The target is an arsenate reductase family protein from Halarcobacter.

Target sequence: MFYVKKSVTFYEKPGCAGNKKQKEVLSANGVDFEVKSMLSTNWDIKTLNSFFQDLSKEQIVNQFAPKIKSGEINIKKLTKEQLVELMIKEPLLIKRPLIQVNDIKICGFDIPKLNKALNLEIDTKKEIGTCQSSDSCTSV

Starting nanobody, numbered sequentially along the chain: EVQLVESGGGLVQAGGSLRLSCAASGSESGLVAIGWYRQAPGKQRVVVASIVSSGSTYYSNSVKGRFTISRDNAKNTVYLQMNSLKPEDTAVYYCWLWLRGNVQYWGQGTQVTVSS

The predicted pose of the binder on its target:
Amino acid sequence: MFYVKKSVTFYEKPGCAGNKKQKEVLSANGVDFEVKSMLSTNWDIKTLNSFFQDLSKEQIVNQFAPKIKSGEINIKKLTKEQLVELMIKEPLLIKRPLIQVNDIKICGFDIPKLNKALNLEIDTKKEIGTCQSSDSCTSV
Amino acid sequence: EVQLVESGGGLVQAGGSLRLSCAASGSESGLVAIGWYRQAPGKQRVVVASIVSSGSTYYSNSVKGRFTISRDNAKNTVYLQMNSLKPEDTAVYYCWLWLRGNVQYWGQGTQVTVSS
């Protein structure tokens, strides 16, 4: 009864400073979690869509992904279905982190959803680890 | 094996201050987090403040700006400075230590009572 543990999986990009800060916040709140790489996970459409329920294209994509920043991929020209198909081949397009808490699947470090799923009181007014650039991040 | 010894609780008027101490003894390696939980009557035990292995500190919204957690590594002691205390801070406060391998230790708890 005194343990604050749930089955939690944190899908990260290895080496991401933003993901590191997000993991520290979870640890500080007594959350035990398993870490997996988004880049080495065998994603399929069904699994990704389970994280993306009721979300728009803009809410599921990493806008800082190299191919989006270069203009090589223009999400305005894609359906959500087409974007998810691309994410399977190019996981850097996925907004990170993806977090699973038991059967609850969360896209991004969504503090209100995390607080509800884990019975936590993480500050909802503070941005935590929101930089998802593959190059560099200069803030929290 | 680690033992946690808490001190500093008591009765205080609203607006007052208290300082809690938790001395950790024994062998410990692989620190994940150390800090304080509290349990108000009829409520779940919840995190108040903690320090993670990197040294970063974290606070619940209800205590941010009023409480300060700190650690004296030489004494292996963690402190909770509680300022501007409110009646809703009344609870049993527990020292908490979390080590790698999901090994957790808890103190016996110290009562803090804030009168109006």

All structures here, and all gains, losses and neutral effects, are computed rather than measured.

The first mutant changes Trp98 to Phe in the nanobody's CDR3, and predicted binding is improved. Tryptophan lies against the target's helix residue Ser27 and the adjoining loop, Gly30, Val31 and Asp32. Phenylalanine gives up Ser27 but keeps the loop. The pose shifts, bringing binder Val32 against target Ser27 and binder Val52 against target Glu24. The smaller ring may let these residues settle onto the helix. This mutant becomes the template, the best design so far and the basis for further changes.

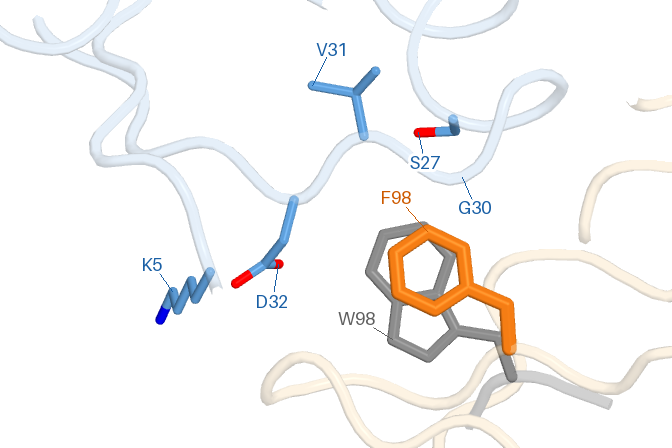
Trp98 to Phe, with the old side chain gray, the new one orange, and target Lys5, Ser27 and Gly30 to Asp32 blue. Only one of the repeated predictions is pictured each time, with dashes for its possible hydrogen bonds; the description keeps to bonds found in a majority of the models.

Changing Glu28 to Leu in CDR1, Thr57 to Ile in CDR2 and Phe98 to Asn greatly reduces predicted binding. No reliable placement emerges for the nanobody. Of the replaced residues, only Phe98 touches the target steadily, so losing its ring is a plausible cause, though it is not tested alone.

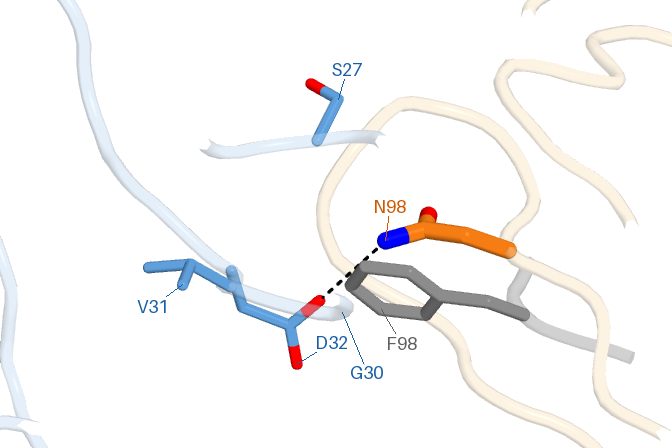
Phe98 to Asn beside target Ser27, Gly30, Val31 and Asp32.

The next mutant combines binder Gly30 to Asp in CDR1, Val52 to Ser in CDR2 and Phe98 to Asn. The modelled interaction gets much weaker, and its geometry is uncertain. The replaced glycine has no stable contact, but Val52 rests against target Glu24, Ser27 and Ala28. Small polar groups thus replace nonpolar surface over both helix and loop, and either loss could matter.

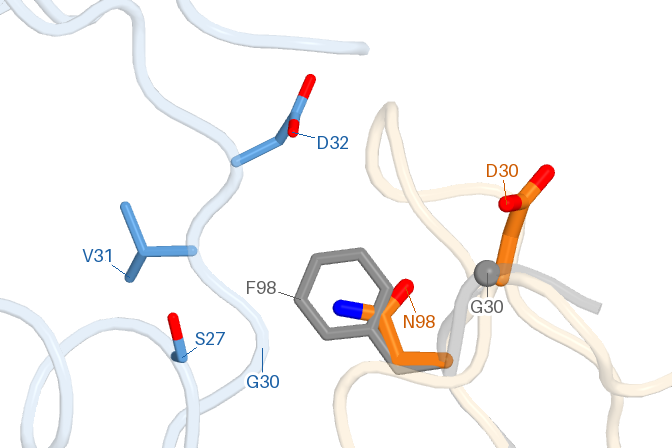
Binder Phe98 to Asn and Gly30 to Asp, overlaid on the template's pose, with target Ser27 and Gly30 to Asp32.

With Val103 to Ile in CDR3, predicted binding is essentially unchanged. Neither side chain makes lasting contact with the target, so the extra methyl group seems to have little to act on. The template keeps valine.

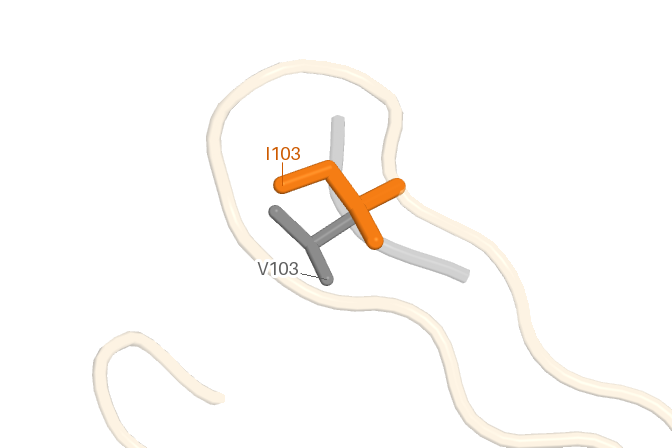
Val103 to Ile, with no target residue near enough to draw.

Ser50 to Gly, in CDR2, makes the modelled interaction much weaker. Serine hydrogen-bonds to the backbone of target Ala28, whereas glycine has no side chain to offer. Binder Asn102 also leaves target Asp32. New contacts, including binder Trp96 with target Ala28 and a backbone hydrogen bond from binder Gly101 to target Asp32, do not compensate. The serine hydroxyl appears to anchor the nanobody near the helix end.

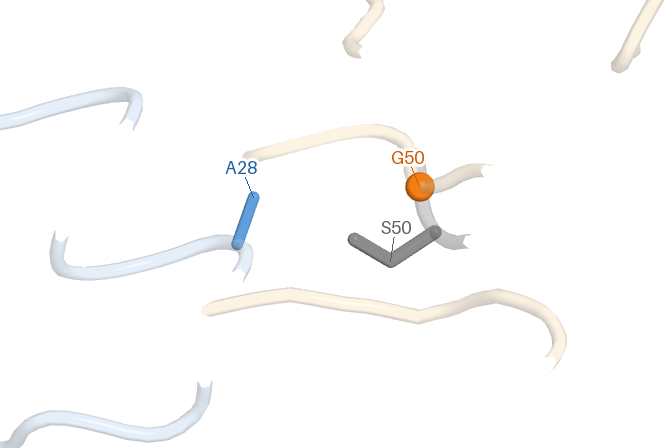
Ser50 to Gly beside target Ala28.

When Ser54 to Ile and Ser56 to Pro in CDR2 accompany Phe98 to Tyr, predicted binding falls sharply. The model finds no dependable arrangement. Both serines hydrogen-bond to target Glu24 in the template, and neither replacement side chain can do so. Proline also constrains the backbone, while tyrosine adds a hydroxyl to the ring facing the target loop. These effects cannot be separated.

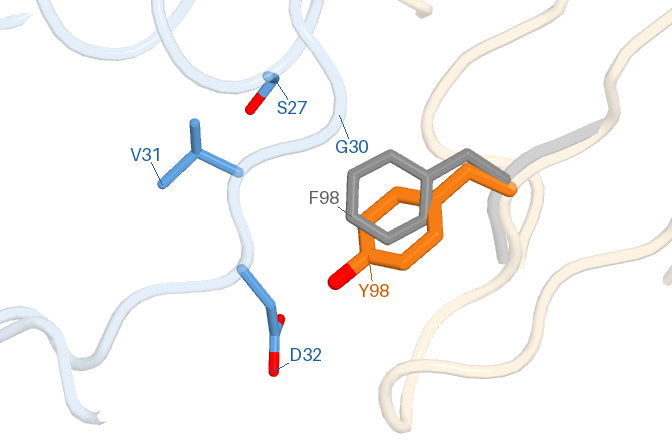
Phe98 to Tyr, overlaid on the template's pose, with target Ser27, Gly30, Val31 and Asp32.

Predicted binding is reduced by Tyr58 to Phe in CDR2. Tyrosine sits against target Ala28 and Asn29; phenylalanine keeps Ala28 but trades Asn29 for Glu24 and Val25. The hydroxyl may help position the ring, although it forms no steady hydrogen bond to the target in the template.

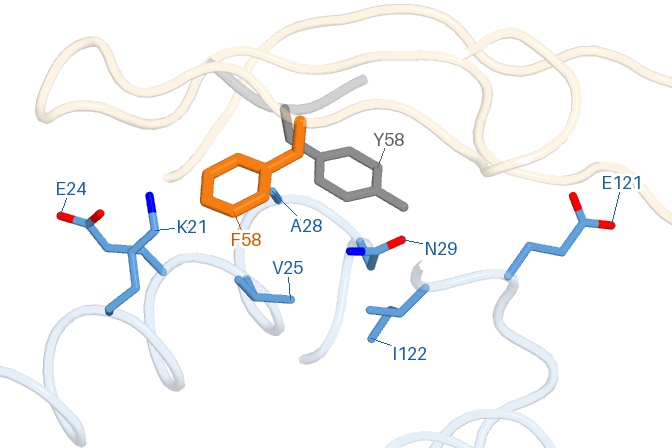
Tyr58 to Phe among target residues including Glu24, Val25, Ala28 and Asn29.

Changing Asn102 to His in CDR3 weakens the modelled interaction. Asparagine touches target Lys5 and Asp32, while histidine hydrogen-bonds to Asp32 and loses Lys5. Elsewhere, binder Tyr58 gains hydrogen bonds to target Lys21 and Glu24, and binder Ser56 loses its bond to Glu24. The lost contacts may matter more than the gained ones: new hydrogen bonds do not guarantee a better interface.

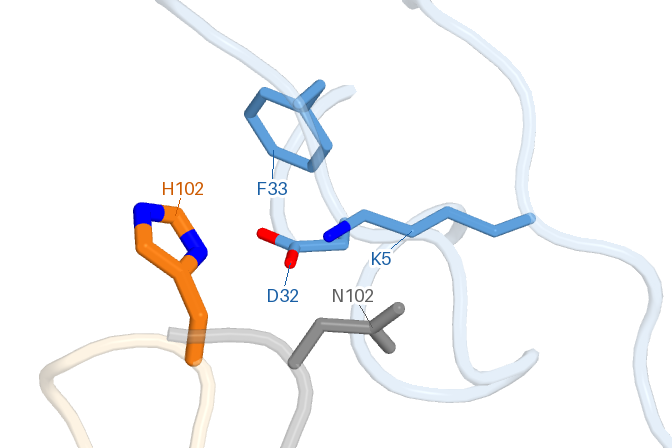
Asn102 to His near target Lys5, Asp32 and Phe33.

Tyr58 to Met greatly reduces predicted binding. The tyrosine ring covers target Ala28 and Asn29, but with methionine the nanobody cannot be placed reliably. Since phenylalanine costs less, a flat, rigid ring probably suits this helix surface better than a flexible chain does.

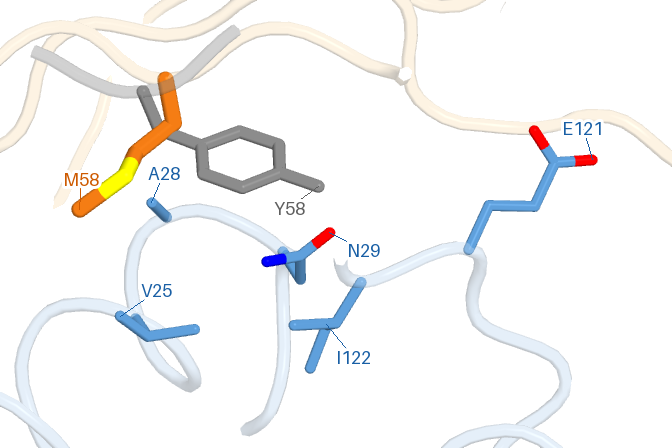
Tyr58 to Met near target Val25, Ala28, Asn29, Glu121 and Ile122.

With Phe98 to Ile, the modelled interaction becomes far weaker. Isoleucine reaches target Gly30 but not Val31 or Asp32. The damage extends to CDR2, where Val52, Ser54 and Ser56 all lose contact with target Glu24. Hydrophobicity alone is evidently insufficient at position 98; a broad ring seems to span the loop and help hold the whole pose.

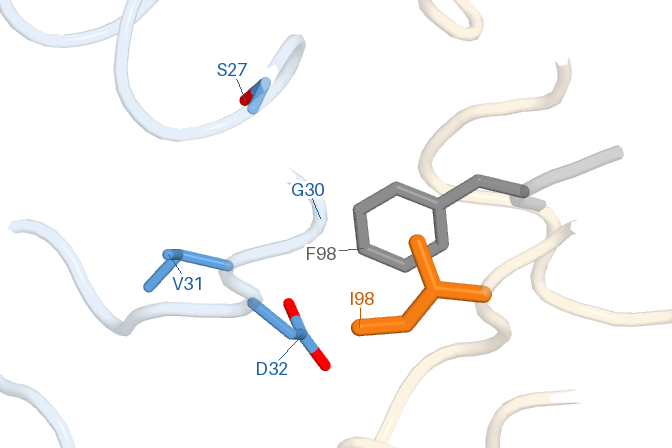
Phe98 to Ile beside target Ser27, Gly30, Val31 and Asp32.

Changing binder Val32 to Asn in CDR1 reduces predicted binding. Valine fits against target Ser27, whereas asparagine only grazes Ser27 and Asp32. An amide is costly to remove from water, and this one gains no steady hydrogen bond in return, which may explain the loss.

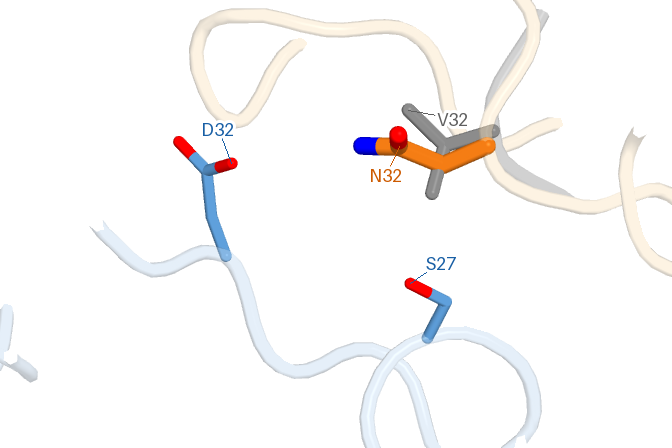
Binder Val32 to Asn near target Ser27 and Asp32.

A mutant carrying Val52 to Leu, Ser54 to Asp and Phe98 to Tyr shows a large drop in predicted binding. Its position on the target is unresolved. Leucine could crowd the spot where valine meets target Glu24, Ser27 and Ala28, and aspartate replaces a hydrogen-bond donor to Glu24 with a like charge. Tyrosine again comes with other changes, so its own effect remains unknown.

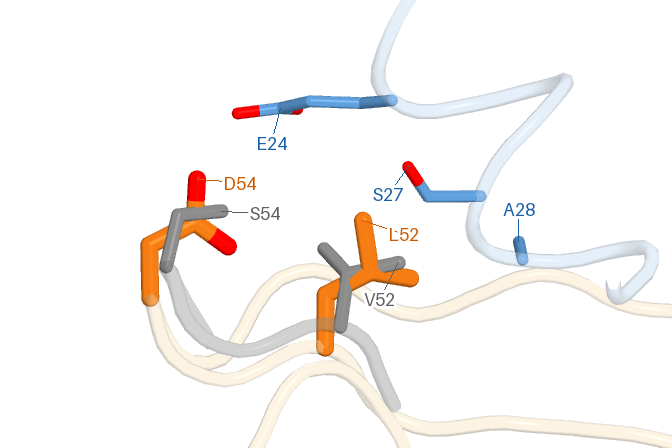
Val52 to Leu and Ser54 to Asp, overlaid on the template's pose, with target Glu24, Ser27 and Ala28.

Together, binder Ala33 to Ile in CDR1, Phe98 to Leu and Asn102 to Lys make the modelled interaction much weaker. No trustworthy pose results. Alanine only brushes target Ser27 and Ala28, but there may be little room for isoleucine. Leucine removes the ring from the target loop, and lysine brings positive charge toward target Lys5 as well as Asp32. Any of these could contribute.

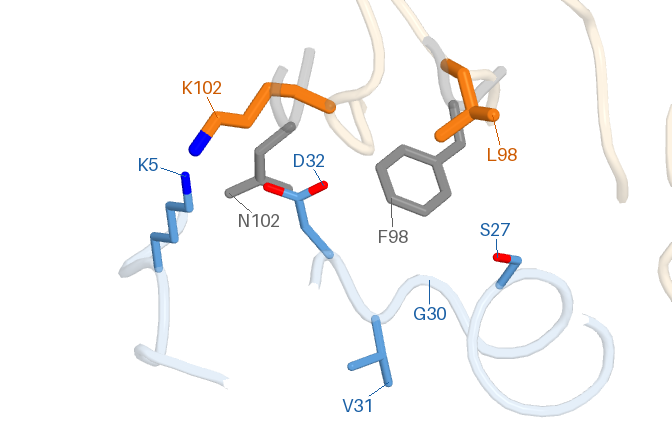
Phe98 to Leu and Asn102 to Lys, overlaid on the template's pose, with target Lys5, Ser27 and Gly30 to Asp32.

Combining Glu28 to Leu, Val103 to Ile and Gln104 to His improves predicted binding. Binder positions 28 and 103 have no steady target contact before or after. At position 104 in CDR3, glutamine only skims target Gly30, while histidine rests against it. A flat ring may suit the backbone that glycine leaves exposed, but histidine is not tested alone, so the gain belongs to the combination. All three changes enter the template.

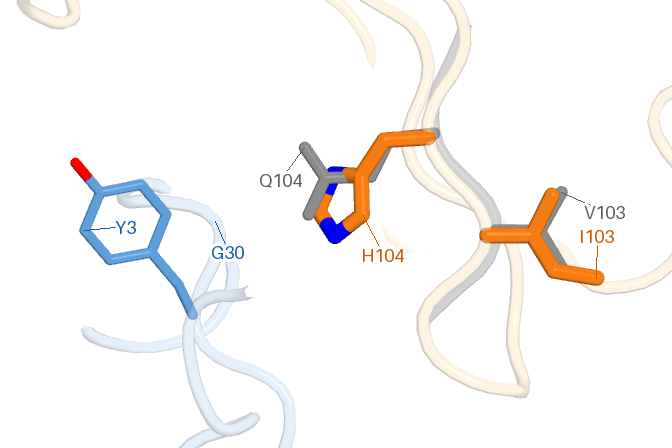
Gln104 to His and Val103 to Ile, with target Tyr3 and Gly30.

With Asn102 to Asp, the modelled interaction gets stronger. In this template asparagine touches only target Asp32; aspartate keeps that contact and also reaches Lys5. Attraction to the lysine may outweigh repulsion from the nearby Asp32, although the contacts alone do not establish this. The change is kept.

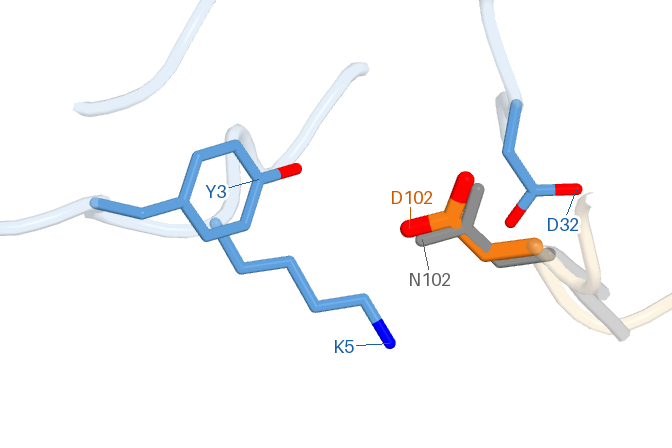
Asn102 to Asp near target Tyr3, Lys5 and Asp32.

This mutant is the best design overall. It carries Leu28, Phe98, Asp102, Ile103 and His104, its interface is modelled with confidence, and its predicted binding is much improved over the start.

Final sequence: EVQLVESGGGLVQAGGSLRLSCAASGSLSGLVAIGWYRQAPGKQRVVVASIVSSGSTYYSNSVKGRFTISRDNAKNTVYLQMNSLKPEDTAVYYCWLFLRGDIHYWGQGTQVTVSS

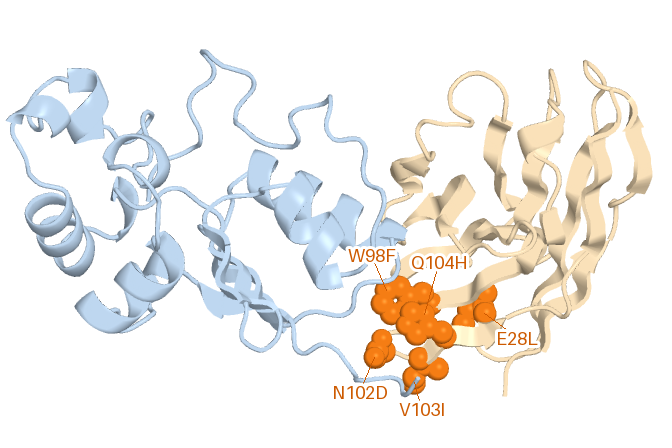
The final complex, with the target pale blue, the nanobody pale orange and side chains differing from the start as orange spheres.

The predictions favor a binder that covers both the target helix from Glu24 to Asn29 and the loop from Gly30 to Asp32. On the helix, they favor binder Ser50 bonding to the Ala28 backbone, compact valines at binder positions 32 and 52, and Tyr58 over Ala28 and Asn29. Binder Ser54 and Ser56 supply hydroxyls to target Glu24, although these serines and Val52 are varied only in combinations. Framework Tyr37 and Gln44, never varied, add hydrogen bonds to the backbone of target Asn29 and to Asn119, respectively.

On the loop, the predictions favor phenylalanine at binder position 98 and aspartate at 102, near target Lys5. Binder Trp96 and His104 lie against target Gly30, the histidine supported only as part of a combination. The changes to avoid are those that remove the Ser50 hydroxyl, replace Tyr58, trade the ring at 98 for a branched chain, or put asparagine at binder position 32 or histidine at 102.